The most distinctive feature of this site is a tyrosine on a target helix, an aromatic ring with a polar tip, set among leucines. What should a binder place against it? The target is the universal stress protein from a Woeseiaceae bacterium, or perhaps one domain of it. The binder is a small protein of 66 residues.

Target sequence: MLPNIKTILYCTSLGPHAPYIFGYACTLAKSLDAKIVAVHVIETLNRKQKTLLQGYAGQGRLHELLDQAHEQALAEFPKQVQERLKPVCSDAWDQLVSEILVLEGDTETRILETITTKNADLVIVGAHTESSLIDRMIGSTARSLAKKSPVPVLIVQVPEDVGNASV

Starting binder sequence: QYAKLFPKNSGYGVAEIEPNTLLVRLPIFAKPKEKNKIVDILTIVKIKFDSQGNEISEEEIEEELQ

The predicted pose of the binder on its target:
Amino acid sequence: MLPNIKTILYCTSLGPHAPYIFGYACTLAKSLDAKIVAVHVIETLNRKQKTLLQGYAGQGRLHELLDQAHEQALAEFPKQVQERLKPVCSDAWDQLVSEILVLEGDTETRILETITTKNADLVIVGAHTESSLIDRMIGSTARSLAKKSPVPVLIVQVPEDVGNASV
Amino acid sequence: QYAKLFPKNSGYGVAEIEPNTLLVRLPIFAKPKEKNKIVDILTIVKIKFDSQGNEISEEEIEEELQ
Repeated sequence: MLPNIKTILYCTSLGPHAPYIFGYACTLAKSLDAKIVAVHVIETLNRKQKTLLQGYAGQGRLHELLDQAHEQALAEFPKQVQERLKPVCSDAWDQLVSEILVLEGDTETRILETITTKNADLVIVGAHTESSLIDRMIGSTARSLAKKSPVPVLIVQVPEDVGNASV
Repeated sequence: QYAKLFPKNSGYGVAEIEPNTLLVRLPIFAKPKEKNKIVDILTIVKIKFDSQGNEISEEEIEEELQ
């Protein structure tokens, strides 16, 4: 029996190439009659950075600043995901995208957890988390997912001239 | 200019640029622009402290990335 792909987890850094990569998710979801769960992870401070802050701002105004940014990001980022991606599939958006998740934490950890909690059958990520393709290095998120994902991972390379494409 | 001090991701960051002065990067928001172009906005709060660790000033700085 062939694999049945019904849930595609599309992971995005919201970089300039996100629409191009999302196009693959849309094409596959359409062809497979599957749904897309879009996920964006907001990286939180690492241990070294947290220790640095504790030296200056134990519990005061810096904590208030970070709490306010957290609330704003959770409120605004789902709209940003939709605004960036919806033009790719236009009228099909509601048909293809079942969920937008905005998470905070370690990107690899949150994506791996989401594969399980959303019963994803396939994960789609870009080869790079940033816009530069000159180094031709696969980013750490894509490498980690290729090693650790319990389901297939589609790693999308972006051609050098995609940023110049016009309609 | 400040983008070089932080990892290239959309999340939080902290850097000490001189004694008693921190730069705190907030999550990077994307804004639409003309012709369906998206621009990332880097928001940084520059915080200065006195020798006792008390905050003495706070400045918000925005940069368009790219």

That tyrosine is Y56 of the target. Around it, the target's helices offer a greasy stretch (L52, L62, L65, L66, A69, A73, F77), with charged R61 and R84 nearby and the strand residues H40 to E43 at one edge. The starting binder meets Y56 with E16, N20, L22 and F49. Its D40 and E58 form salt bridges with target R84 and R61.

Structures and verdicts alike come from computation, not from the bench, so whether any of these designs binds is unknown. At each step, a variant predicted to improve on the parent sequence replaces it; otherwise the parent sequence stays.

## Step 1: Y12I with I47F

Q: Binder residue 12 sits in a loop and residue 47 on strand 4. Which way does predicted affinity for the target move with Y12I and I47F together?

A: Upward, and the double mutant becomes the parent sequence. Y12 packs on I42, T44, L45, L66 and A69 and hydrogen-bonds with E43, H70 and E104. I12 keeps only L66, A69 and H70. Meanwhile F47 holds L62 and adds L65. Perhaps the larger aromatic side chain suits those leucines, but the pair is tested together, so neither mutation earns the credit.

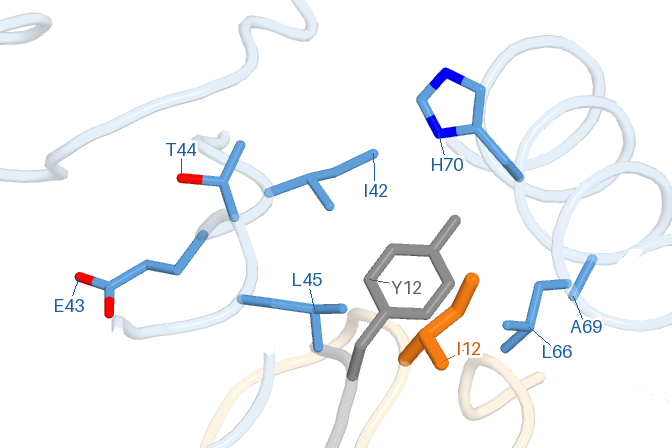
Close-up of Y12I, with the old side chain gray, the new one orange, and target residues including I42, E43, L66 and H70 in blue. Only one of the repeated predictions is pictured each time, with dashes for its possible hydrogen bonds; the text follows the consensus of the predictions, so the two can differ.

## Step 2: E16I with A30I

Q: Residue 16 is on strand 1 and residue 30 on strand 3. With E16I and A30I, how does the binder compare with the parent sequence in predicted binding?

A: It is predicted to bind worse, so the parent sequence stays. I16 still packs on L52 but loses E16's hydrogen bond to Y56. I30 keeps its backbone hydrogen bond to Q80 and gains packing on L14, Q80 and R84. One inference is that the polar tip of Y56 misses its charged partner, though the two mutations are not separated.

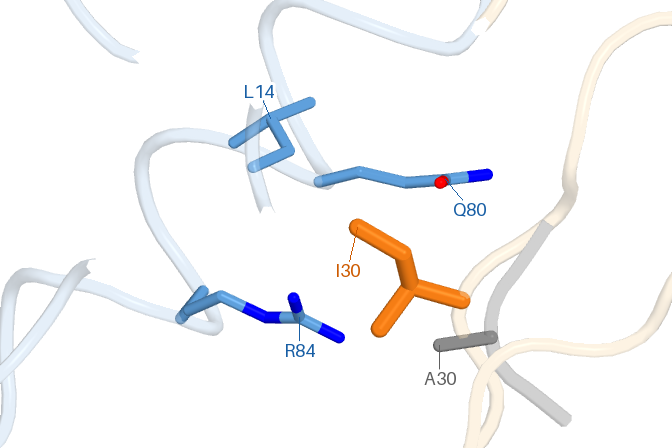
Close-up of A30I beside target residues L14, Q80 and R84.

## Step 3: F49Y

Q: Residue 49, on strand 4, lies against Y56 itself. Does F49Y favor or disfavor predicted binding?

A: It favors binding, by prediction, and Y49 enters the parent sequence. Both side chains pack on Y56 and Q59, so the contact list at this position does not change. Tyrosine keeps the aromatic ring and adds a hydroxyl, which may suit a spot where the target is both aromatic and polar. Elsewhere, V14 gains Q49 and K8 loses E130.

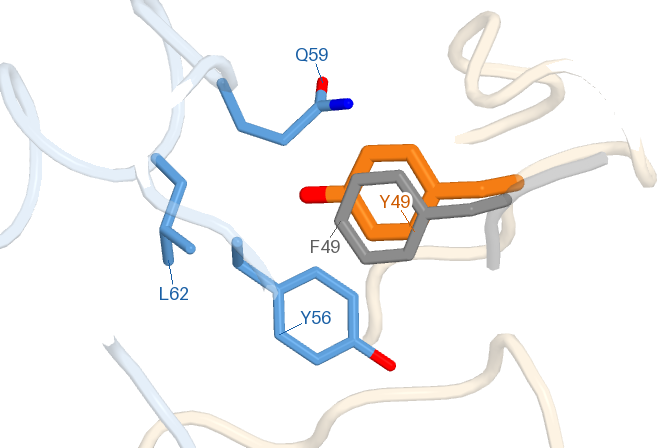
Close-up of F49Y beside target residues Y56, Q59 and L62.

## Step 4: K8H

Q: Residue 8 is in a loop near the target's E130. Is K8H a predicted gain, a loss, or neutral?

A: A loss, by prediction, and K8 stays. The contacts point the other way: K8 has no steady partner in the parent sequence, whereas H8 packs on E130 and hydrogen-bonds to it. A possible reason is charge, since lysine is reliably positive and histidine is mostly neutral near neutral pH, and E130 is acidic.

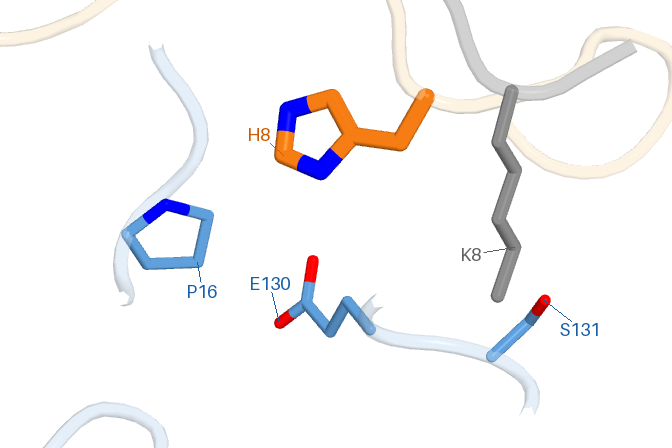
Close-up of K8H beside target residues P16, E130 and S131.

## Step 5: R25K

Q: Residue 25 is on strand 2. Is the R25K variant expected to keep, gain or lose binding to the target?

A: It is likely to gain binding, according to the model, and K25 joins the parent sequence. Neither arginine nor lysine makes a steady contact with the target, and both carry a positive charge. The contacts therefore do not explain the improvement, and it teaches no rule about the interface.

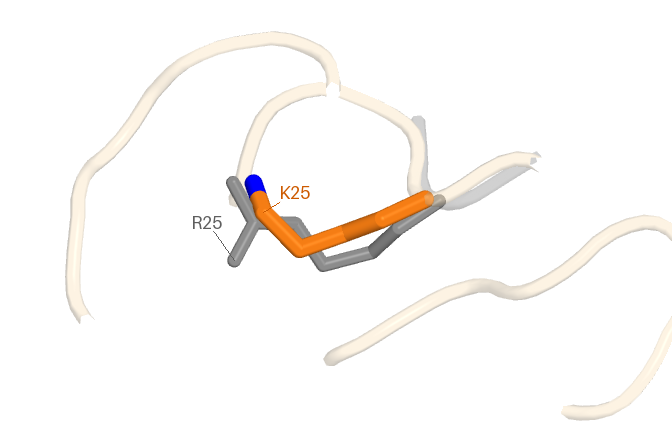
Close-up of R25K, with no target residue near enough to be drawn.

## Step 6: V45Q

Q: Residue 45, on strand 4, faces the target's L65. Could V45Q cost the binder some of its predicted grip?

A: Yes, the predicted grip loosens greatly, and V45 is kept. Q45 still packs on L65, so the contact survives while its character changes. The likely reason is polarity: glutamine's amide is a poor match for a leucine that valine meets with a purely greasy surface. V14 also shifts, trading Q49 for L45.

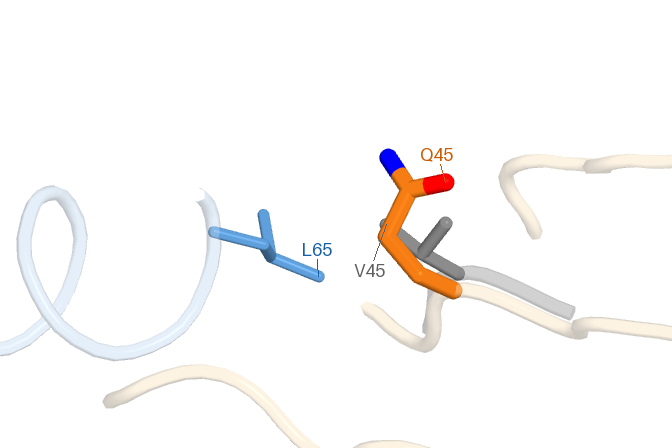
Close-up of V45Q beside target residue L65.

## Step 7: N9G

Q: Residue 9 is in the loop near the target's strand edge. Which direction does predicted affinity take with N9G?

A: Nowhere much; it stays about where it was, and the parent sequence is unchanged. N9 only grazes E43, and G9 only grazes E130. With so little contact at stake, removing the side chain probably has little to disturb.

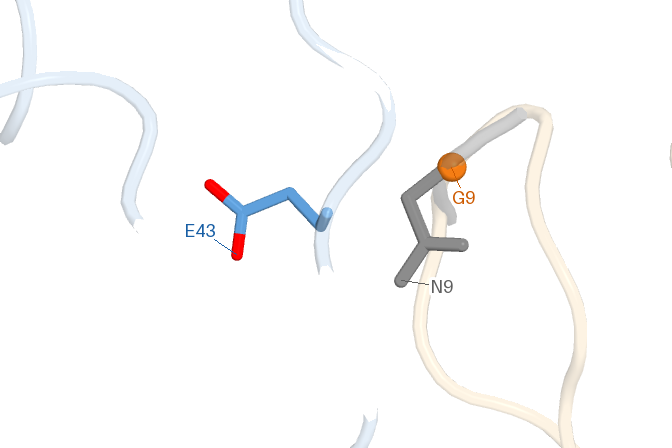
Close-up of N9G beside target residue E43.

## Step 8: P27L with Y49T

Q: Residue 27 is in a loop, and residue 49 is the strand 4 position changed in step 3. After P27L and Y49T, how does the binder compare with the parent sequence?

A: It is predicted to bind far worse, and both mutations are dropped. In the parent sequence, P27 packs on A69, A73 and F77, while Y49 packs on Y56 and Q59. For the variant, the model settles on no reliable placement, so new contacts cannot be read. Threonine does remove the ring facing Y56, a plausible cause, but the share owed to P27L is unknown.

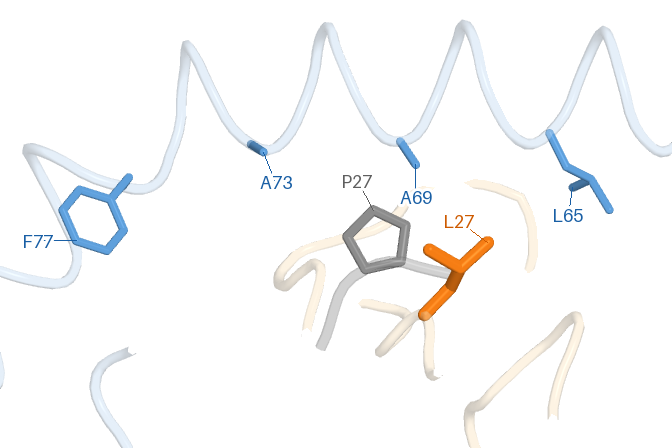
Close-up of P27L beside target residues L65, A69, A73 and F77.

## Step 9: G53T

Q: Residue 53 is a glycine in the loop after strand 4. Does G53T favor or disfavor predicted binding?

A: It strongly disfavors binding, by prediction, so G53 remains. The glycine's backbone hydrogen bond to Q59 disappears, and T53 has no steady contact of its own. The salt bridge from E58 to R61 goes too, although N54 gains a backbone bond to Q59 and I56 packs on R61. Perhaps the loop has no room for the added side chain.

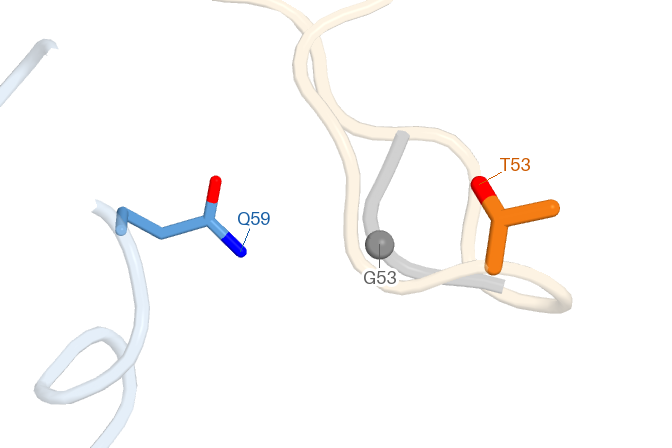
Close-up of G53T beside target residue Q59.

## Step 10: L22G

Q: Residue 22 is on strand 2, facing the middle of the leucine patch. Is L22G a predicted gain, a loss, or neutral?

A: A large loss, by prediction, and L22 stays. The leucine packs on L52, Y56 and L62. With glycine the model finds no trustworthy placement, so there are no new contacts to compare. Glycine has no side chain to cover those greasy neighbors, which probably explains much of the damage.

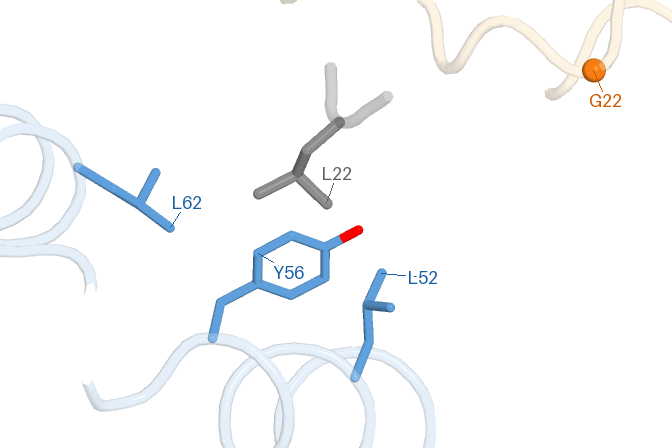
Close-up of L22G, the variant laid onto the earlier design's pose, beside target residues L52, Y56 and L62.

## Step 11: G53S

Q: Here is the loop glycine again, now with a smaller replacement than threonine. Is G53S expected to keep, gain or lose binding?

A: It is likely to lose binding, and by a wide margin in the prediction, so the glycine is retained. S53, like T53, lacks the backbone hydrogen bond to Q59 and finds no steady replacement. I12 gains L45, which does not rescue the variant. Since both replacements lose the same bond, that bond is a reasonable suspect.

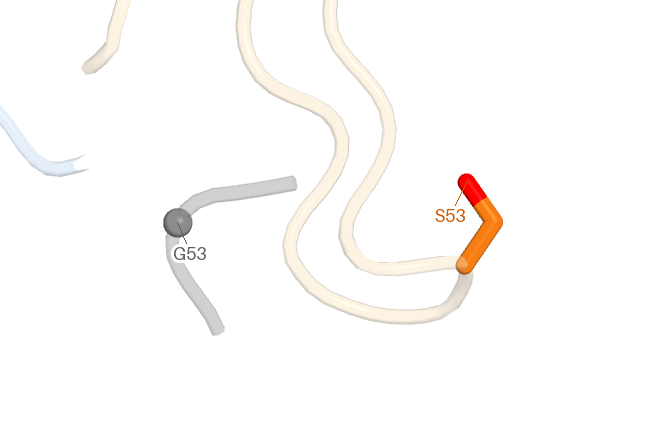
Close-up of G53S, the old binder laid onto the new pose, with no target residue near enough to be drawn.

## Step 12: V14Y

Q: Residue 14, on strand 1, points at the helix carrying Q49, L52 and L53. Could V14Y cost the binder some of its predicted grip?

A: Yes, the predicted grip loosens severely, and V14 stays. Valine packs on Q49, L52 and L53; Y14 keeps L53, picks up L45 and loses the other two. P27 also loses A69. Tyrosine is much larger than valine, so it may simply not fit the space here.

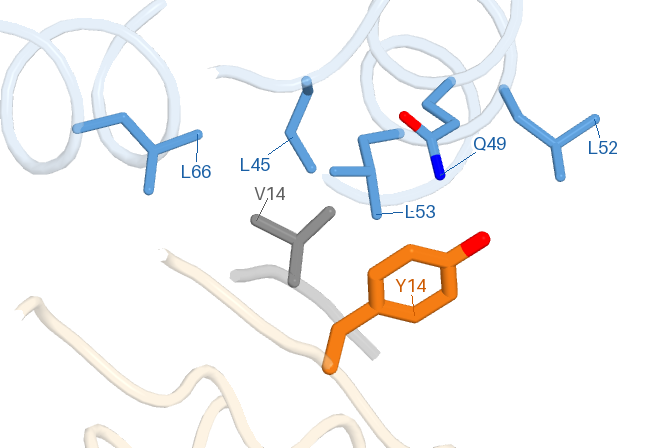
Close-up of V14Y beside target residues L45, Q49, L52, L53 and L66.

## Step 13: S57E

Q: Residue 57 is on strand 5, beside the E58 that pairs with R61. Which way does predicted affinity move with S57E?

A: Upward, and E57 enters the parent sequence. Neither serine nor glutamate makes a steady contact with the target. The only listed change is distant: packing on Q80 passes from F29 to A30. An added negative charge might help near a basic target residue such as R61, but no contact shows it, so the cause stays open.

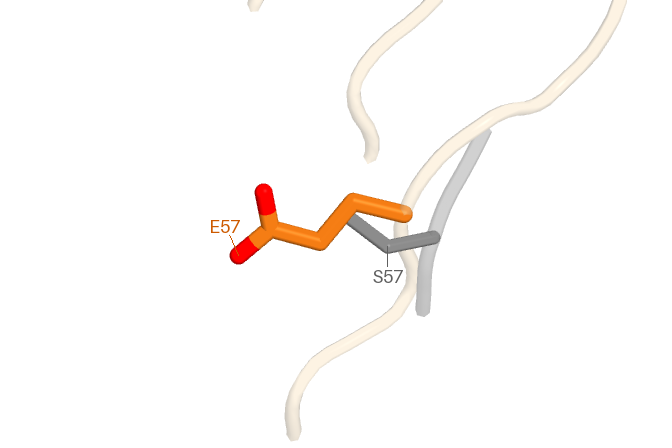
Close-up of S57E, with no target residue near enough to be drawn.

## Step 14: A15Y with A30P

Q: Residue 15 is on strand 1, and residue 30 is the strand 3 position met in step 2. With A15Y and A30P, how does the binder compare with the parent sequence?

A: It is predicted to bind far worse, and neither mutation is kept. Y15 gains a hydrogen bond to Q49. P30 still packs on Q80 but loses the backbone hydrogen bond that A30 makes there. V14 loses Q49, and E16 no longer packs on Y56. Proline's restricted backbone hydrogen bonding may matter, but the pair cannot be divided.

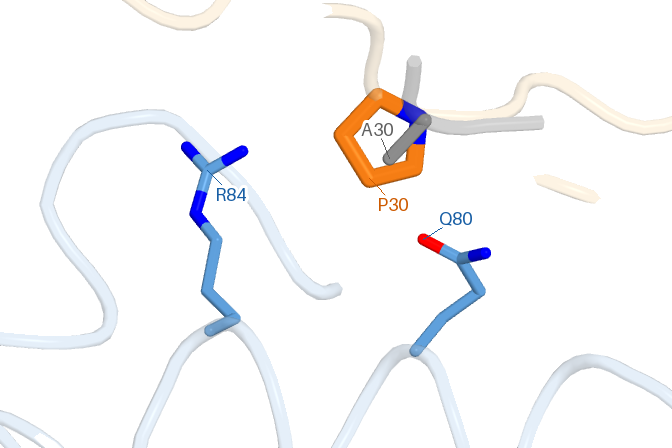
Close-up of A30P beside target residues Q80 and R84.

## Step 15: T21L

Q: Residue 21, on strand 2, lies at the fringe of Y56. Does T21L favor or disfavor predicted binding?

A: It disfavors binding, by prediction, and T21 stays. Threonine and leucine both merely graze Y56. Elsewhere, N20 gains a backbone hydrogen bond to Y56, I12 loses A69, and V14 swaps Q49 for L45. These mixed changes do not clearly explain the result.

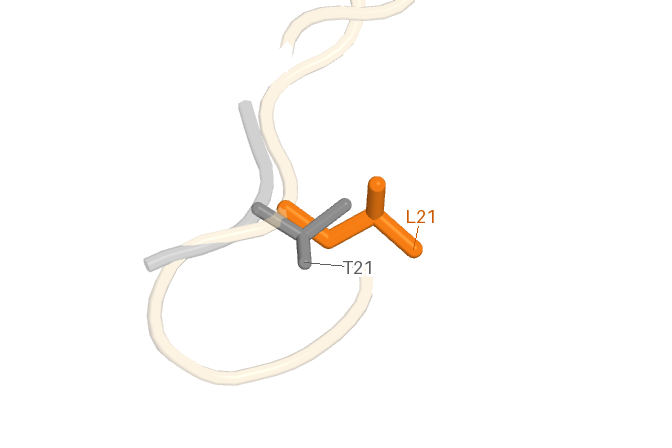
Close-up of T21L, with no target residue near enough to be drawn.

## Step 16: N20S

Q: Residue 20 is in the loop just before strand 2, also beside Y56. Is N20S a predicted gain, a loss, or neutral?

A: A large loss, by prediction, so N20 stays. Both side chains only brush Y56, yet E16 loses its packing on that tyrosine. A30 gives up Q80 while F29 gains it, and V24 gains L65. Serine is smaller than asparagine and may support the surroundings of Y56 less well, but the contacts do not account for so large a drop.

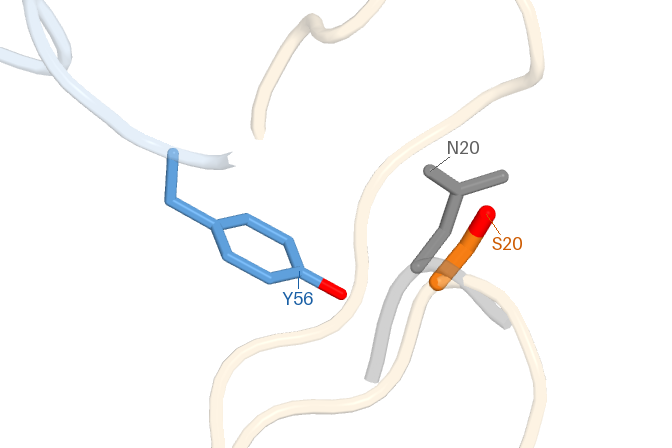
Close-up of N20S beside target residue Y56.

## The best design and what the target wants

The overall best is the parent sequence as it stands after step 13, carrying Y12I, I47F, F49Y, R25K and S57E. It is predicted to be far better than the starting design.

Final binder sequence: QYAKLFPKNSGIGVAEIEPNTLLVKLPIFAKPKEKNKIVDILTIVKFKYDSQGNEIEEEEIEEELQ

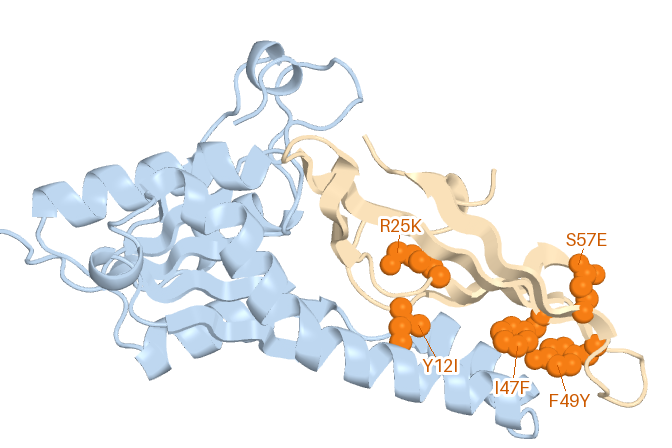
The whole final complex, target pale blue and binder pale orange, with the side chains that differ from the start shown as orange spheres.

What, then, does this target want? Across its leucine-rich helices, the predictions favor greasy side chains of fitting size: L22 over L52, Y56 and L62, V45 on L65, and V14 against L52 and L53. Avoid a polar side chain at 45, a bare glycine at 22, and a bulky ring at 14. I12 and F47 belong to the same surface, but they arrive together, so their separate worth is unproven.

Facing Y56, the predictions favor an aromatic residue at 49, tyrosine over phenylalanine. An acid at 16 and asparagine at 20 look worth keeping, with more doubt about 16, which is tested only alongside another mutation. G53 should stay glycine, since both replacements lose its backbone bond to Q59. A30's backbone bond to Q80 also seems worth protecting, though both tests there are paired.

At the edges, keep K8 near E130. D40 and E58 offer acids to R84 and R61, a sensible match of charges that no step tests directly. N9 appears free to vary, at least to glycine. K25 and E57 are predicted to help without touching the target, so they are better kept as observations than taught as rules.